# Substitutions in a nanobody against an ABC transporter-related protein, design by design

The target is an ABC transporter-related protein, possibly one domain of a longer chain.

Target sequence: MKKLVIENVSKYYDKKAILSKINLFVSQNECLGIMGESGSGKSTLAKLIVGLEPFDEGNIIFNKISYKNINKKQLSLIHRKIQLVFQNAFGAVNPKYTVEEVLTEPLKIHYKKEISYEEMKKRAKNFLKKVGLDPEFMSQKSIQLSGGQLQRVCIARALILEPEIIIFDESVSGLDPIIQEQILELLGSLKETMNLTYIFVSHDFEACYCLCDKIAIFENGEIADIIENLDSPIIVKNERIKRILGKAVDFIETIQ

Starting nanobody sequence: QVQLQESGGGLVQAGGSLRLSCAASGITTNDYISAWYRQTPGKQRERIAIIKSSGGTFYVDSVKGRFTISRDDAKNTMYLQMNSLIPEDTAVYYCNLLLIEDGVITNFWGRGTQVTVSS

Co-folded model of the target and the binder:
Amino acid sequence: MKKLVIENVSKYYDKKAILSKINLFVSQNECLGIMGESGSGKSTLAKLIVGLEPFDEGNIIFNKISYKNINKKQLSLIHRKIQLVFQNAFGAVNPKYTVEEVLTEPLKIHYKKEISYEEMKKRAKNFLKKVGLDPEFMSQKSIQLSGGQLQRVCIARALILEPEIIIFDESVSGLDPIIQEQILELLGSLKETMNLTYIFVSHDFEACYCLCDKIAIFENGEIADIIENLDSPIIVKNERIKRILGKAVDFIETIQ
Amino acid sequence: QVQLQESGGGLVQAGGSLRLSCAASGITTNDYISAWYRQTPGKQRERIAIIKSSGGTFYVDSVKGRFTISRDDAKNTMYLQMNSLIPEDTAVYYCNLLLIEDGVITNFWGRGTQVTVSS
């Protein structure tokens, strides 16, 4: 079942095409990898999907809800059911906030009149456990956490609204390699146990290979190719794809 | 040309262990990703364990804690240690090697080895 469909989506900034006629879909419980160079439009697409910015042409469809002519009730649903986890965990939270405050904030925004604060704290503790952190972390301030611990908190913050889709925008970049592997394993486990659908934006082919079912390759605001099935022989058919993938591999080999 | 040959499959009782081996010939570099896949009749092939060139590993939930992927670069051999086997682990197991050279990704597959776990 197609969970999210992007149909001929274009986005312009000052008459410059940032995205041109993007066609993609992701199915329920699938992980769609999005790879490409910096400035290729990946983060812009993520913002369009979560409803933070409007697209200029085309349409986005989530569970048969069209983003064209979307009303406030439908947009509120999109904001709850599609969540975004950013690259810079420290920049994504107030450093003076406790973990409890970080985790309960989405519930206060969306459910303040429907559930008590005690229920919000109970849910926060439960989702902290789901990301592999001791519930006693609730009282710690965000600045006291390691980068990996804070990223787990950011993942729990995204989970607490019980979304259907989570977008990871370079969320493991900049983490120590061992911590990065732990986060990738966590994401794989959460996808299966919570029946989640992922869009995983990364420049790291090996991370995408570990987590994703298919990979879309972005170049200059367009989709250069889609590797539809990572379980089958991967044959790169396009010179632009060879160059994009080669840079990812060469980056690993050529760092001196 | 790279060729992969699996061994170590067979019939085992539930709770038992098996060690699958995948011998690779024709490899001239250690710069590859290796994986084990399995397939039950009528279902899609499932990637269950990955080991990267760095030695980092990734497992799906259904095998985490029970299966261990490893590699011996001196012997060009990859392994899957399978412990605490259950009947649901019955499948054909495939070795996979993803070679990345000069920006070209090439997939290599073994022929598969049957693992049958009896109750």

Every structure and every binding outcome described here was computed, not measured in a laboratory. Residues are numbered sequentially along each chain.

## 1. Ala35→Leu, Ile100→Met and Asn107→Phe

As long as these three substitutions were included, the binder was predicted to fall far behind the current lead, which was still the starting nanobody. Ala35 sits in CDR1, the first of the nanobody's three variable loops, and made only slight contact with the target's Tyr209. Ile100 and Asn107 belong to CDR3. Ile100 packed against the target's Phe205 and Val249, while Asn107 packed on Pro233 and its side chain hydrogen-bonded to the backbone of Ser232. The model did not settle on a reliable pose for the variant, so no new contacts can be read. One plausible factor is that phenylalanine cannot make the side-chain hydrogen bond that Asn107 made, but the three changes came together and none can be singled out. The lead was unchanged.

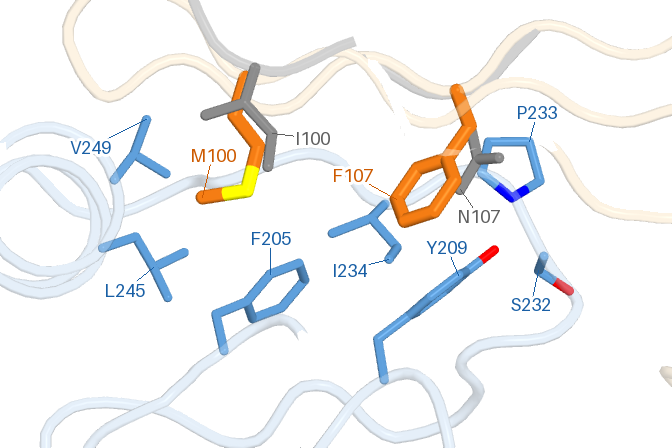
Binder substitutions Asn107→Phe and Ile100→Met, modelled onto the earlier design's pose (old side chains gray, new ones orange), near the target's Phe205, Tyr209, Ser232, Pro233, Ile234, Leu245 and Val249 (blue). Throughout, dashed lines are the polar contacts of just the one model drawn; only those that persist from model to model count as bonds in the text.

## 2. Lys52→Arg and Gly56→Tyr

On this prediction, the pair of substitutions made binding weaker than in the current lead. Both residues are in CDR2. Lys52 formed a salt bridge with the target's Glu181 and also packed on Glu206; Gly56 only grazed Glu181. The variant's pose was again unreliable. Arginine keeps lysine's positive charge, so the loss may owe more to placing a bulky tyrosine where there had been no side chain, though the pair was not separated. The starting nanobody stayed in front.

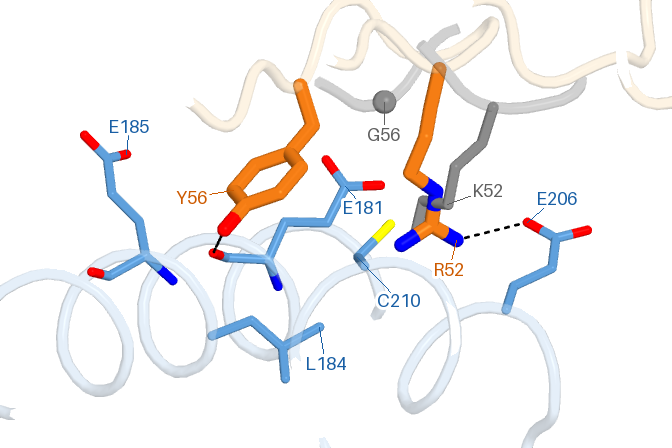
Binder substitutions Lys52→Arg and Gly56→Tyr, with the target's Glu181, Leu184, Glu185, Glu206 and Cys210.

## 3. Leu98→Val and Val104→Thr

Logged: Leu98→Val with Val104→Thr. Predicted affinity for the target: much improved over the current lead. Both positions are in CDR3. Leu98 had packed on the target's Phe205 and Tyr209; Val98 packed on Tyr209 and Ile235. Val104 had no steady contact, whereas Thr104 packed on Lys237. Threonine is about the size of valine but carries a polar hydroxyl, which may sit more comfortably beside a charged lysine. The whole pose also shifted, so the gain cannot be assigned to either residue. Val98 and Thr104 were carried forward in the new lead.

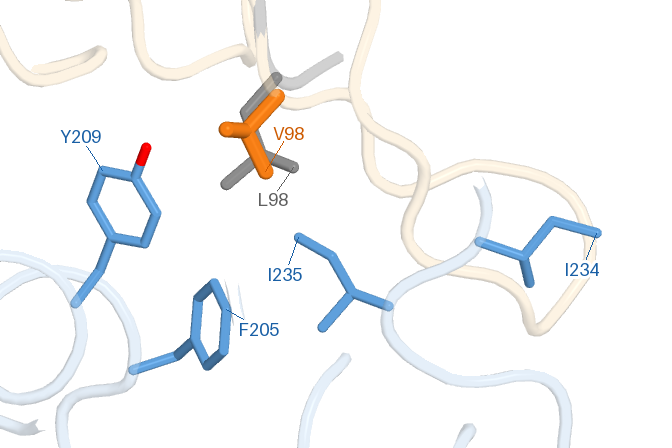
Binder substitution Leu98→Val, with the target's Phe205, Tyr209, Ile234 and Ile235.

## 4. Lys52→Arg and Gly103→Asp

In silico, these substitutions together were expected to raise affinity above that of the current lead. In the shifted pose, Lys52 of CDR2 packed on the target's Glu206 and Cys210 without a salt bridge. Arg52 kept that packing and added salt bridges with Asp204 and Glu206. In CDR3, residue 103 held the same backbone-to-backbone hydrogen bond with Asn238 before and after. Nearby, the binder's Asp102 gained a salt bridge with Lys242, and Ile105 gained packing on Ile241. A positive side chain facing two acids is a likely contributor, but Asp103 arrived at the same time. The same Lys52→Arg change had appeared in the second design, with a different partner and in a different pose, so its effect seems to depend on context. Arg52 and Asp103 joined the lead.

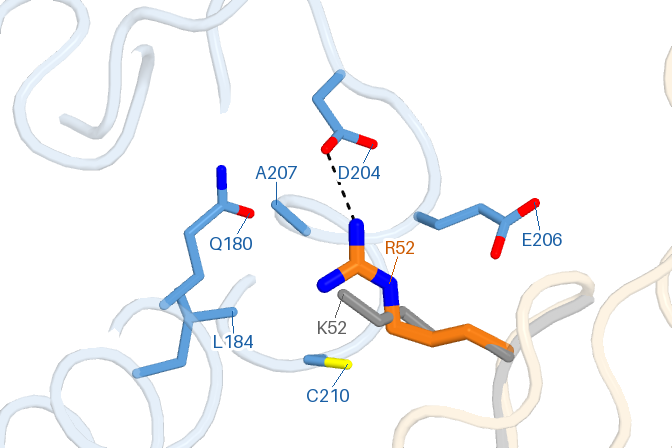
Binder substitution Lys52→Arg, with the target's Gln180, Leu184, Asp204, Glu206, Ala207 and Cys210.

## 5. Thr57→Ala and Phe58→Ala

Thr57→Ala and Phe58→Ala together probably impaired binding severely, according to the prediction. Both residues lie in CDR2. Thr57 lightly touched the target's Glu181 and Glu185, while Phe58 packed on Leu184, Glu185 and Cys210. No dependable pose emerged for the variant. Replacing phenylalanine with alanine removes a large hydrophobic surface, which probably mattered more than trimming a residue in light contact, although the pair was tested only together. The lead from the fourth design remained.

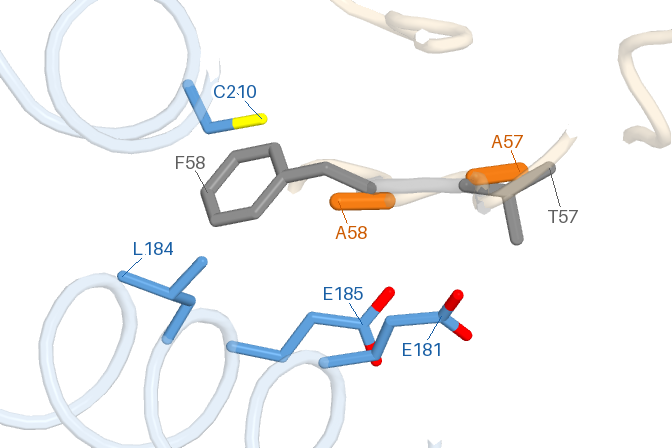
Binder substitutions Phe58→Ala and Thr57→Ala, modelled onto the earlier design's pose, with the target's Glu181, Leu184, Glu185 and Cys210.

## 6. Ile33→Pro, Arg52→Asn and Ile105→Leu

As long as this trio was included, the binder was predicted to do far worse than the current lead. Ile33, in CDR1, packed on the target's Phe205, Glu206 and Tyr209. Arg52, in CDR2, held its salt bridges with Asp204 and Glu206. Ile105, in CDR3, packed on Phe205, Ile234, Val236, Ile241 and Leu245, and paired backbone to backbone with Val236. The model lost confidence in how the variant docked. Asparagine is uncharged and cannot form Arg52's salt bridges, which may explain part of the drop; the shares of the other two changes are unknown. Nothing was carried forward.

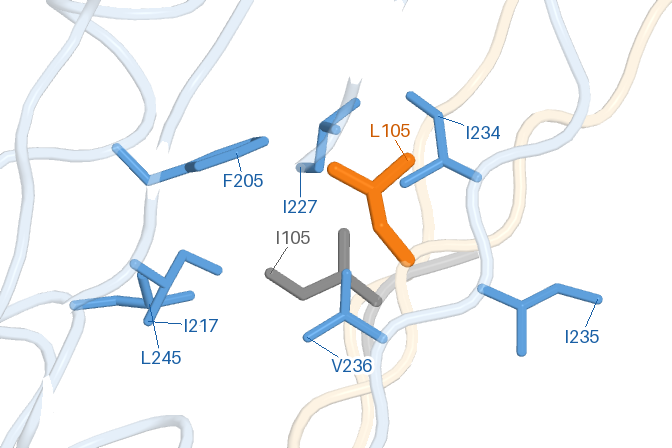
Binder substitution Ile105→Leu, modelled onto the earlier design's pose, with the target's Phe205, Ile217, Ile227, Ile234, Ile235, Val236 and Leu245.

## 7. Ile100→Leu and Thr104→Phe

On this prediction, the two CDR3 substitutions made binding weaker than in the current lead. Ile100 had packed on the target's Phe205 and Lys247; Leu100 packed on Phe205 and Glu206. Thr104 had packed on Lys237, but Phe104 made only faint contact with Val236 and Lys237. Elsewhere, the binder's Asp31 lost its salt bridge with Lys247, and Asp102 lost its own with Lys242. Losing two charge pairs is a reasonable explanation for the decline, though which substitution disturbed them is unclear. The lead kept Ile100 and Thr104.

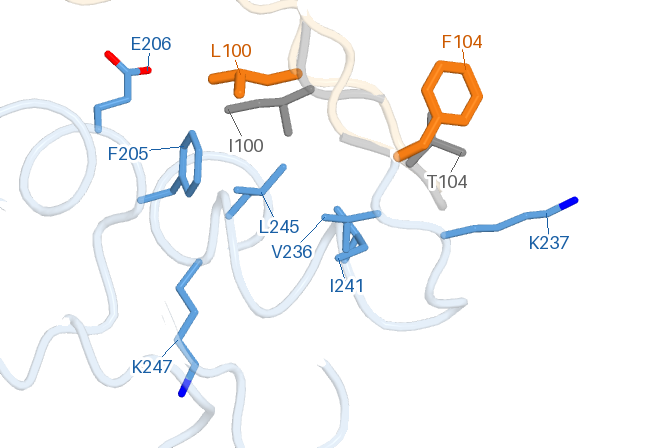
Binder substitutions Ile100→Leu and Thr104→Phe, with the target's Phe205, Glu206, Val236, Lys237, Ile241, Leu245 and Lys247.

## 8. Arg52→Lys, Thr104→Val and Asn107→His

Logged: Arg52→Lys, Thr104→Val and Asn107→His. Predicted affinity for the target: much worse than the current lead's. The first two changes restored residues of the starting nanobody. Arg52 of CDR2 had bridged the target's Asp204 and Glu206, and Thr104 of CDR3 had packed on Lys237. Asn107, also in CDR3, packed on Pro233 and Ile234, with side-chain hydrogen bonds to the backbone of Ser232 and Ile234. The variant had no trustworthy pose. Histidine is bulkier than asparagine and may have fitted poorly, but the contacts cannot divide the blame among the three. The lead stood.

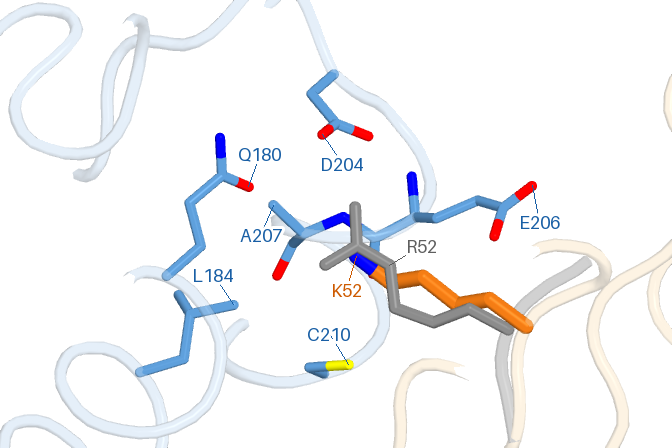
Binder substitution Arg52→Lys, modelled onto the earlier design's pose, with the target's Gln180, Leu184, Asp204, Glu206, Ala207 and Cys210.

## 9. Asp31→Glu and Arg52→Tyr

In silico, this pair was expected to lower affinity far below that of the current lead. Asp31, in CDR1, formed a salt bridge with the target's Lys247 but also lay close to Glu206, which has the same negative charge. Arg52, in CDR2, bridged Asp204 and Glu206. The variant could not be placed reliably. Glutamate preserves the charge at position 31, whereas tyrosine removes the positive charge at 52, so the second change is the likelier source of harm; the pair was not split to check. Both original residues stayed.

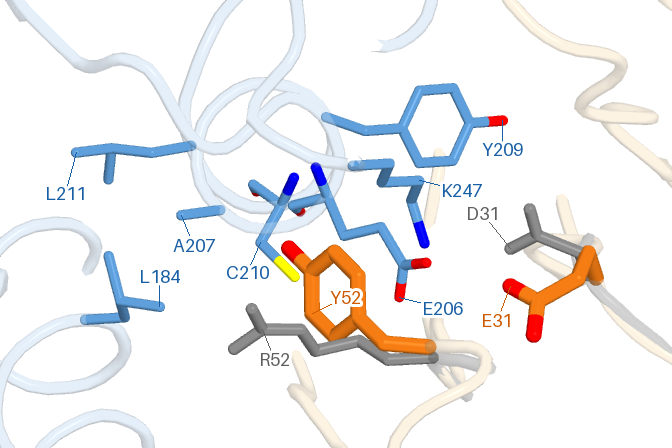
Binder substitutions Arg52→Tyr and Asp31→Glu, modelled onto the earlier design's pose, with the target's Leu184, Glu206, Ala207, Tyr209, Cys210, Leu211 and Lys247.

## 10. Asp31→Asn, Ser54→Asp and Asn107→Ser

Asp31→Asn, Ser54→Asp and Asn107→Ser together probably improved binding over the current lead, on the model's reckoning. In CDR1, Asn31 gave up the salt bridge with the target's Lys247 but packed on Phe251. In CDR2, Ser54 had only brushed Glu206, and Asp54 had no steady contact. In CDR3, Ser107 gave up the contacts with Ser232 and Pro233 but stayed on Ile234: it packed there, its side chain hydrogen-bonded to that residue's backbone, and the two backbones paired. The binder's Trp109 gained packing on Pro233, while Ile105 lost packing on Val236 and Ile241. Removing a negative charge near Glu206 may have helped, but the three effects were not separated. Asn31, Asp54 and Ser107 entered the lead.

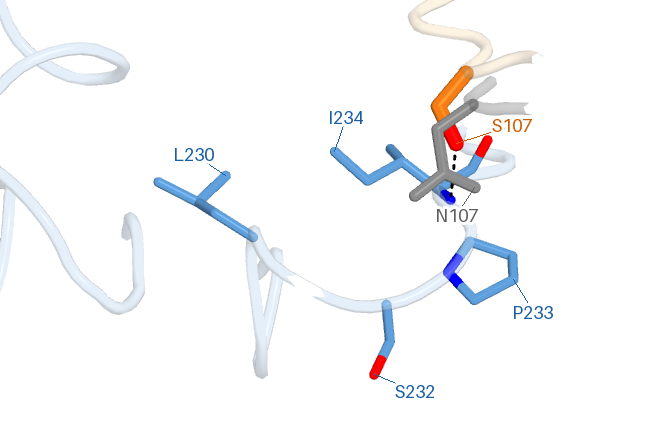
Binder substitution Asn107→Ser, with the target's Leu230, Ser232, Pro233 and Ile234.

## 11. Ala35→Trp and Asp102→Glu

As long as both substitutions were included, the binder was predicted to trail the current lead by a wide margin. Ala35 of CDR1 made slight contact with the target's Tyr209, and Asp102 of CDR3 packed on Lys242. The variant's pose was not dependable. Glutamate keeps aspartate's charge, while tryptophan is vastly larger than alanine, so crowding at position 35 is the likelier problem, though unproven. The lead did not change.

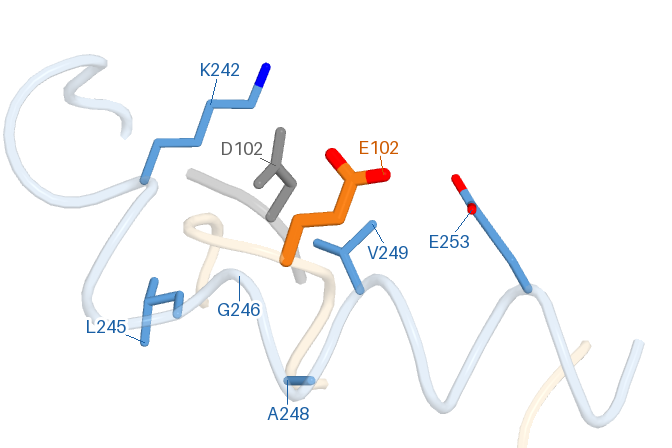
Binder substitution Asp102→Glu, modelled onto the earlier design's pose, with the target's Lys242, Leu245, Gly246, Ala248, Val249 and Glu253.

## 12. Ile50→Phe and Ile100→Phe

On this prediction, the two phenylalanines made binding much weaker than in the current lead. In CDR2, Phe50 packed on the target's Tyr209 and Cys210, just as Ile50 had. In CDR3, Ile100 had packed on Phe205 and Leu245; Phe100 packed on Phe205 and Glu206. Around them, the binder's Tyr37 lost hydrogen bonds to Tyr209 and the backbone of Leu230, and Arg47 lost one to the backbone of Cys212. The larger side chains may have disturbed these neighbors, but the contacts do not show which one did so. Both isoleucines stayed.

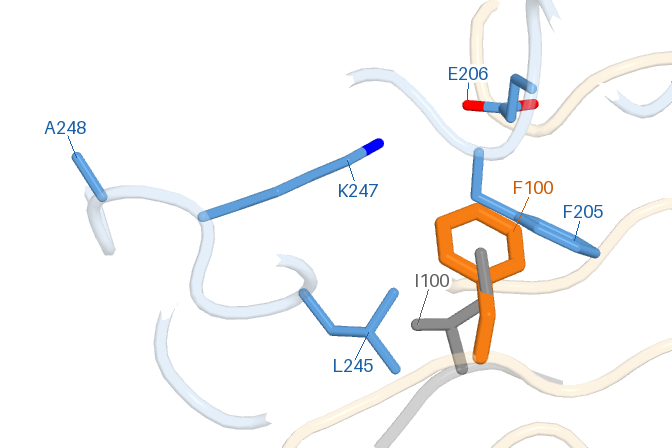
Binder substitution Ile100→Phe, with the target's Phe205, Glu206, Leu245, Lys247 and Ala248.

## 13. Thr28→Leu and Ile105→Met

Logged: Thr28→Leu and Ile105→Met. Predicted affinity for the target: far worse than the current lead's. Thr28, in CDR1, had no steady contact. Ile105, in CDR3, packed on the target's Phe205, Ile234 and Leu245 and paired backbone to backbone with Val236. The variant yielded no reliable pose. Methionine is also hydrophobic but longer and unbranched, so it may have filled the same space less well; the contribution of Leu28 cannot be excluded. The lead was kept.

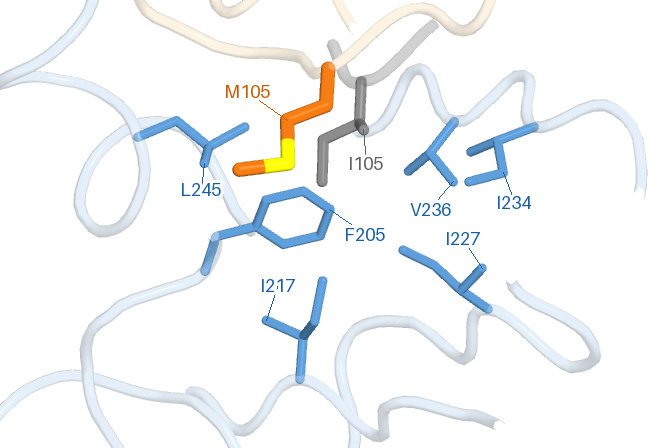
Binder substitution Ile105→Met, modelled onto the earlier design's pose, with the target's Phe205, Ile217, Ile227, Ile234, Val236 and Leu245.

## 14. Asn30→Trp and Phe58→Met

In silico, this pair was expected to lower affinity far below the current lead's. Position 30, in CDR1, had no steady contact before or after. In CDR2, Met58 packed on the same target residues as Phe58: Leu184, Glu185 and Cys210. The losses lay elsewhere in the binder: Ile33 no longer packed on Phe205, Tyr37 lost its hydrogen bond to the backbone of Leu230, and Arg47 lost its salt bridge with Asp231. Why these substitutions led to those losses is not evident from the contacts. Neither was carried forward.

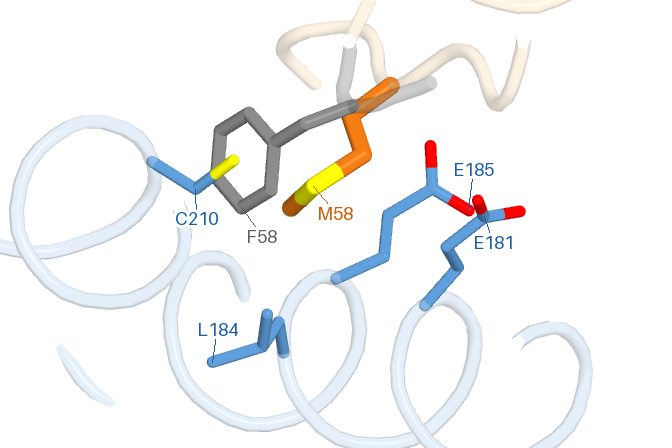
Binder substitution Phe58→Met, with the target's Glu181, Leu184, Glu185 and Cys210.

## The overall best design

The tenth design finished as the overall best, with predicted binding far better than the starting nanobody's. It carries Asp31→Asn, Lys52→Arg, Ser54→Asp, Leu98→Val, Gly103→Asp, Val104→Thr and Asn107→Ser.

Final nanobody sequence: QVQLQESGGGLVQAGGSLRLSCAASGITTNNYISAWYRQTPGKQRERIAIIRSDGGTFYVDSVKGRFTISRDDAKNTMYLQMNSLIPEDTAVYYCNLVLIEDDTITSFWGRGTQVTVSS

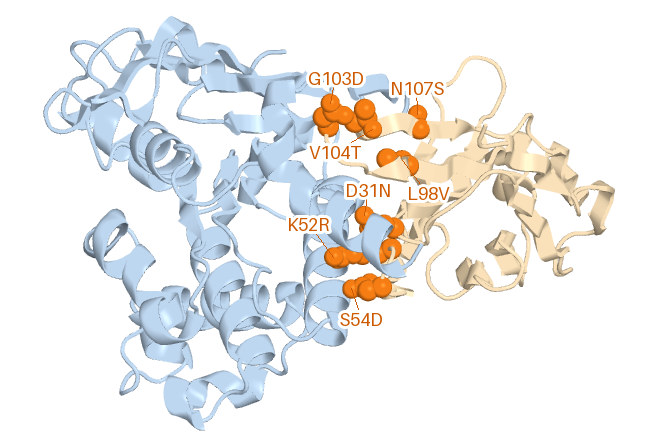
The whole final complex, with the target in pale blue, the binder in pale orange and the side chains that differ from the start as orange spheres.

## What this target wants from a binder

The predictions favor a hydrophobic center flanked by matched charges. Ile33, Ile50, Val98, Ile100 and Ile105 of the binder cover a patch built around the target's Phe205 and Tyr209, with Ile234 and Leu245 alongside. Compact, branched hydrophobic side chains appear to suit it. Leucine, methionine and phenylalanine at 100, and leucine and methionine at 105, all appeared in designs predicted to be weaker, though always with other changes.

Position 52 calls for a positive charge, preferably arginine, facing Asp204 and Glu206. Asparagine and tyrosine there accompanied large predicted losses, as did a return to lysine, each time in company. Position 58 favors phenylalanine against Leu184, Glu185 and Cys210, since designs with alanine or methionine fared far worse. At 104, threonine beside Lys237 looks better than valine or phenylalanine, and at 107 a small polar residue such as serine fits the contacts with Ile234.

Tyr37, Arg47, Asp61, Lys64 and Asn96 were never varied. Their contacts argue for keeping them: Arg47 pairs with Asp231 and Lys64 with Glu185, and the other three supply hydrogen bonds.

What to avoid, on these predictions, is bulk at position 35, loss of the positive charge at 52, and negative charge close to Glu206. Because every design changed at least two residues, these remain working hypotheses, best tested one substitution at a time.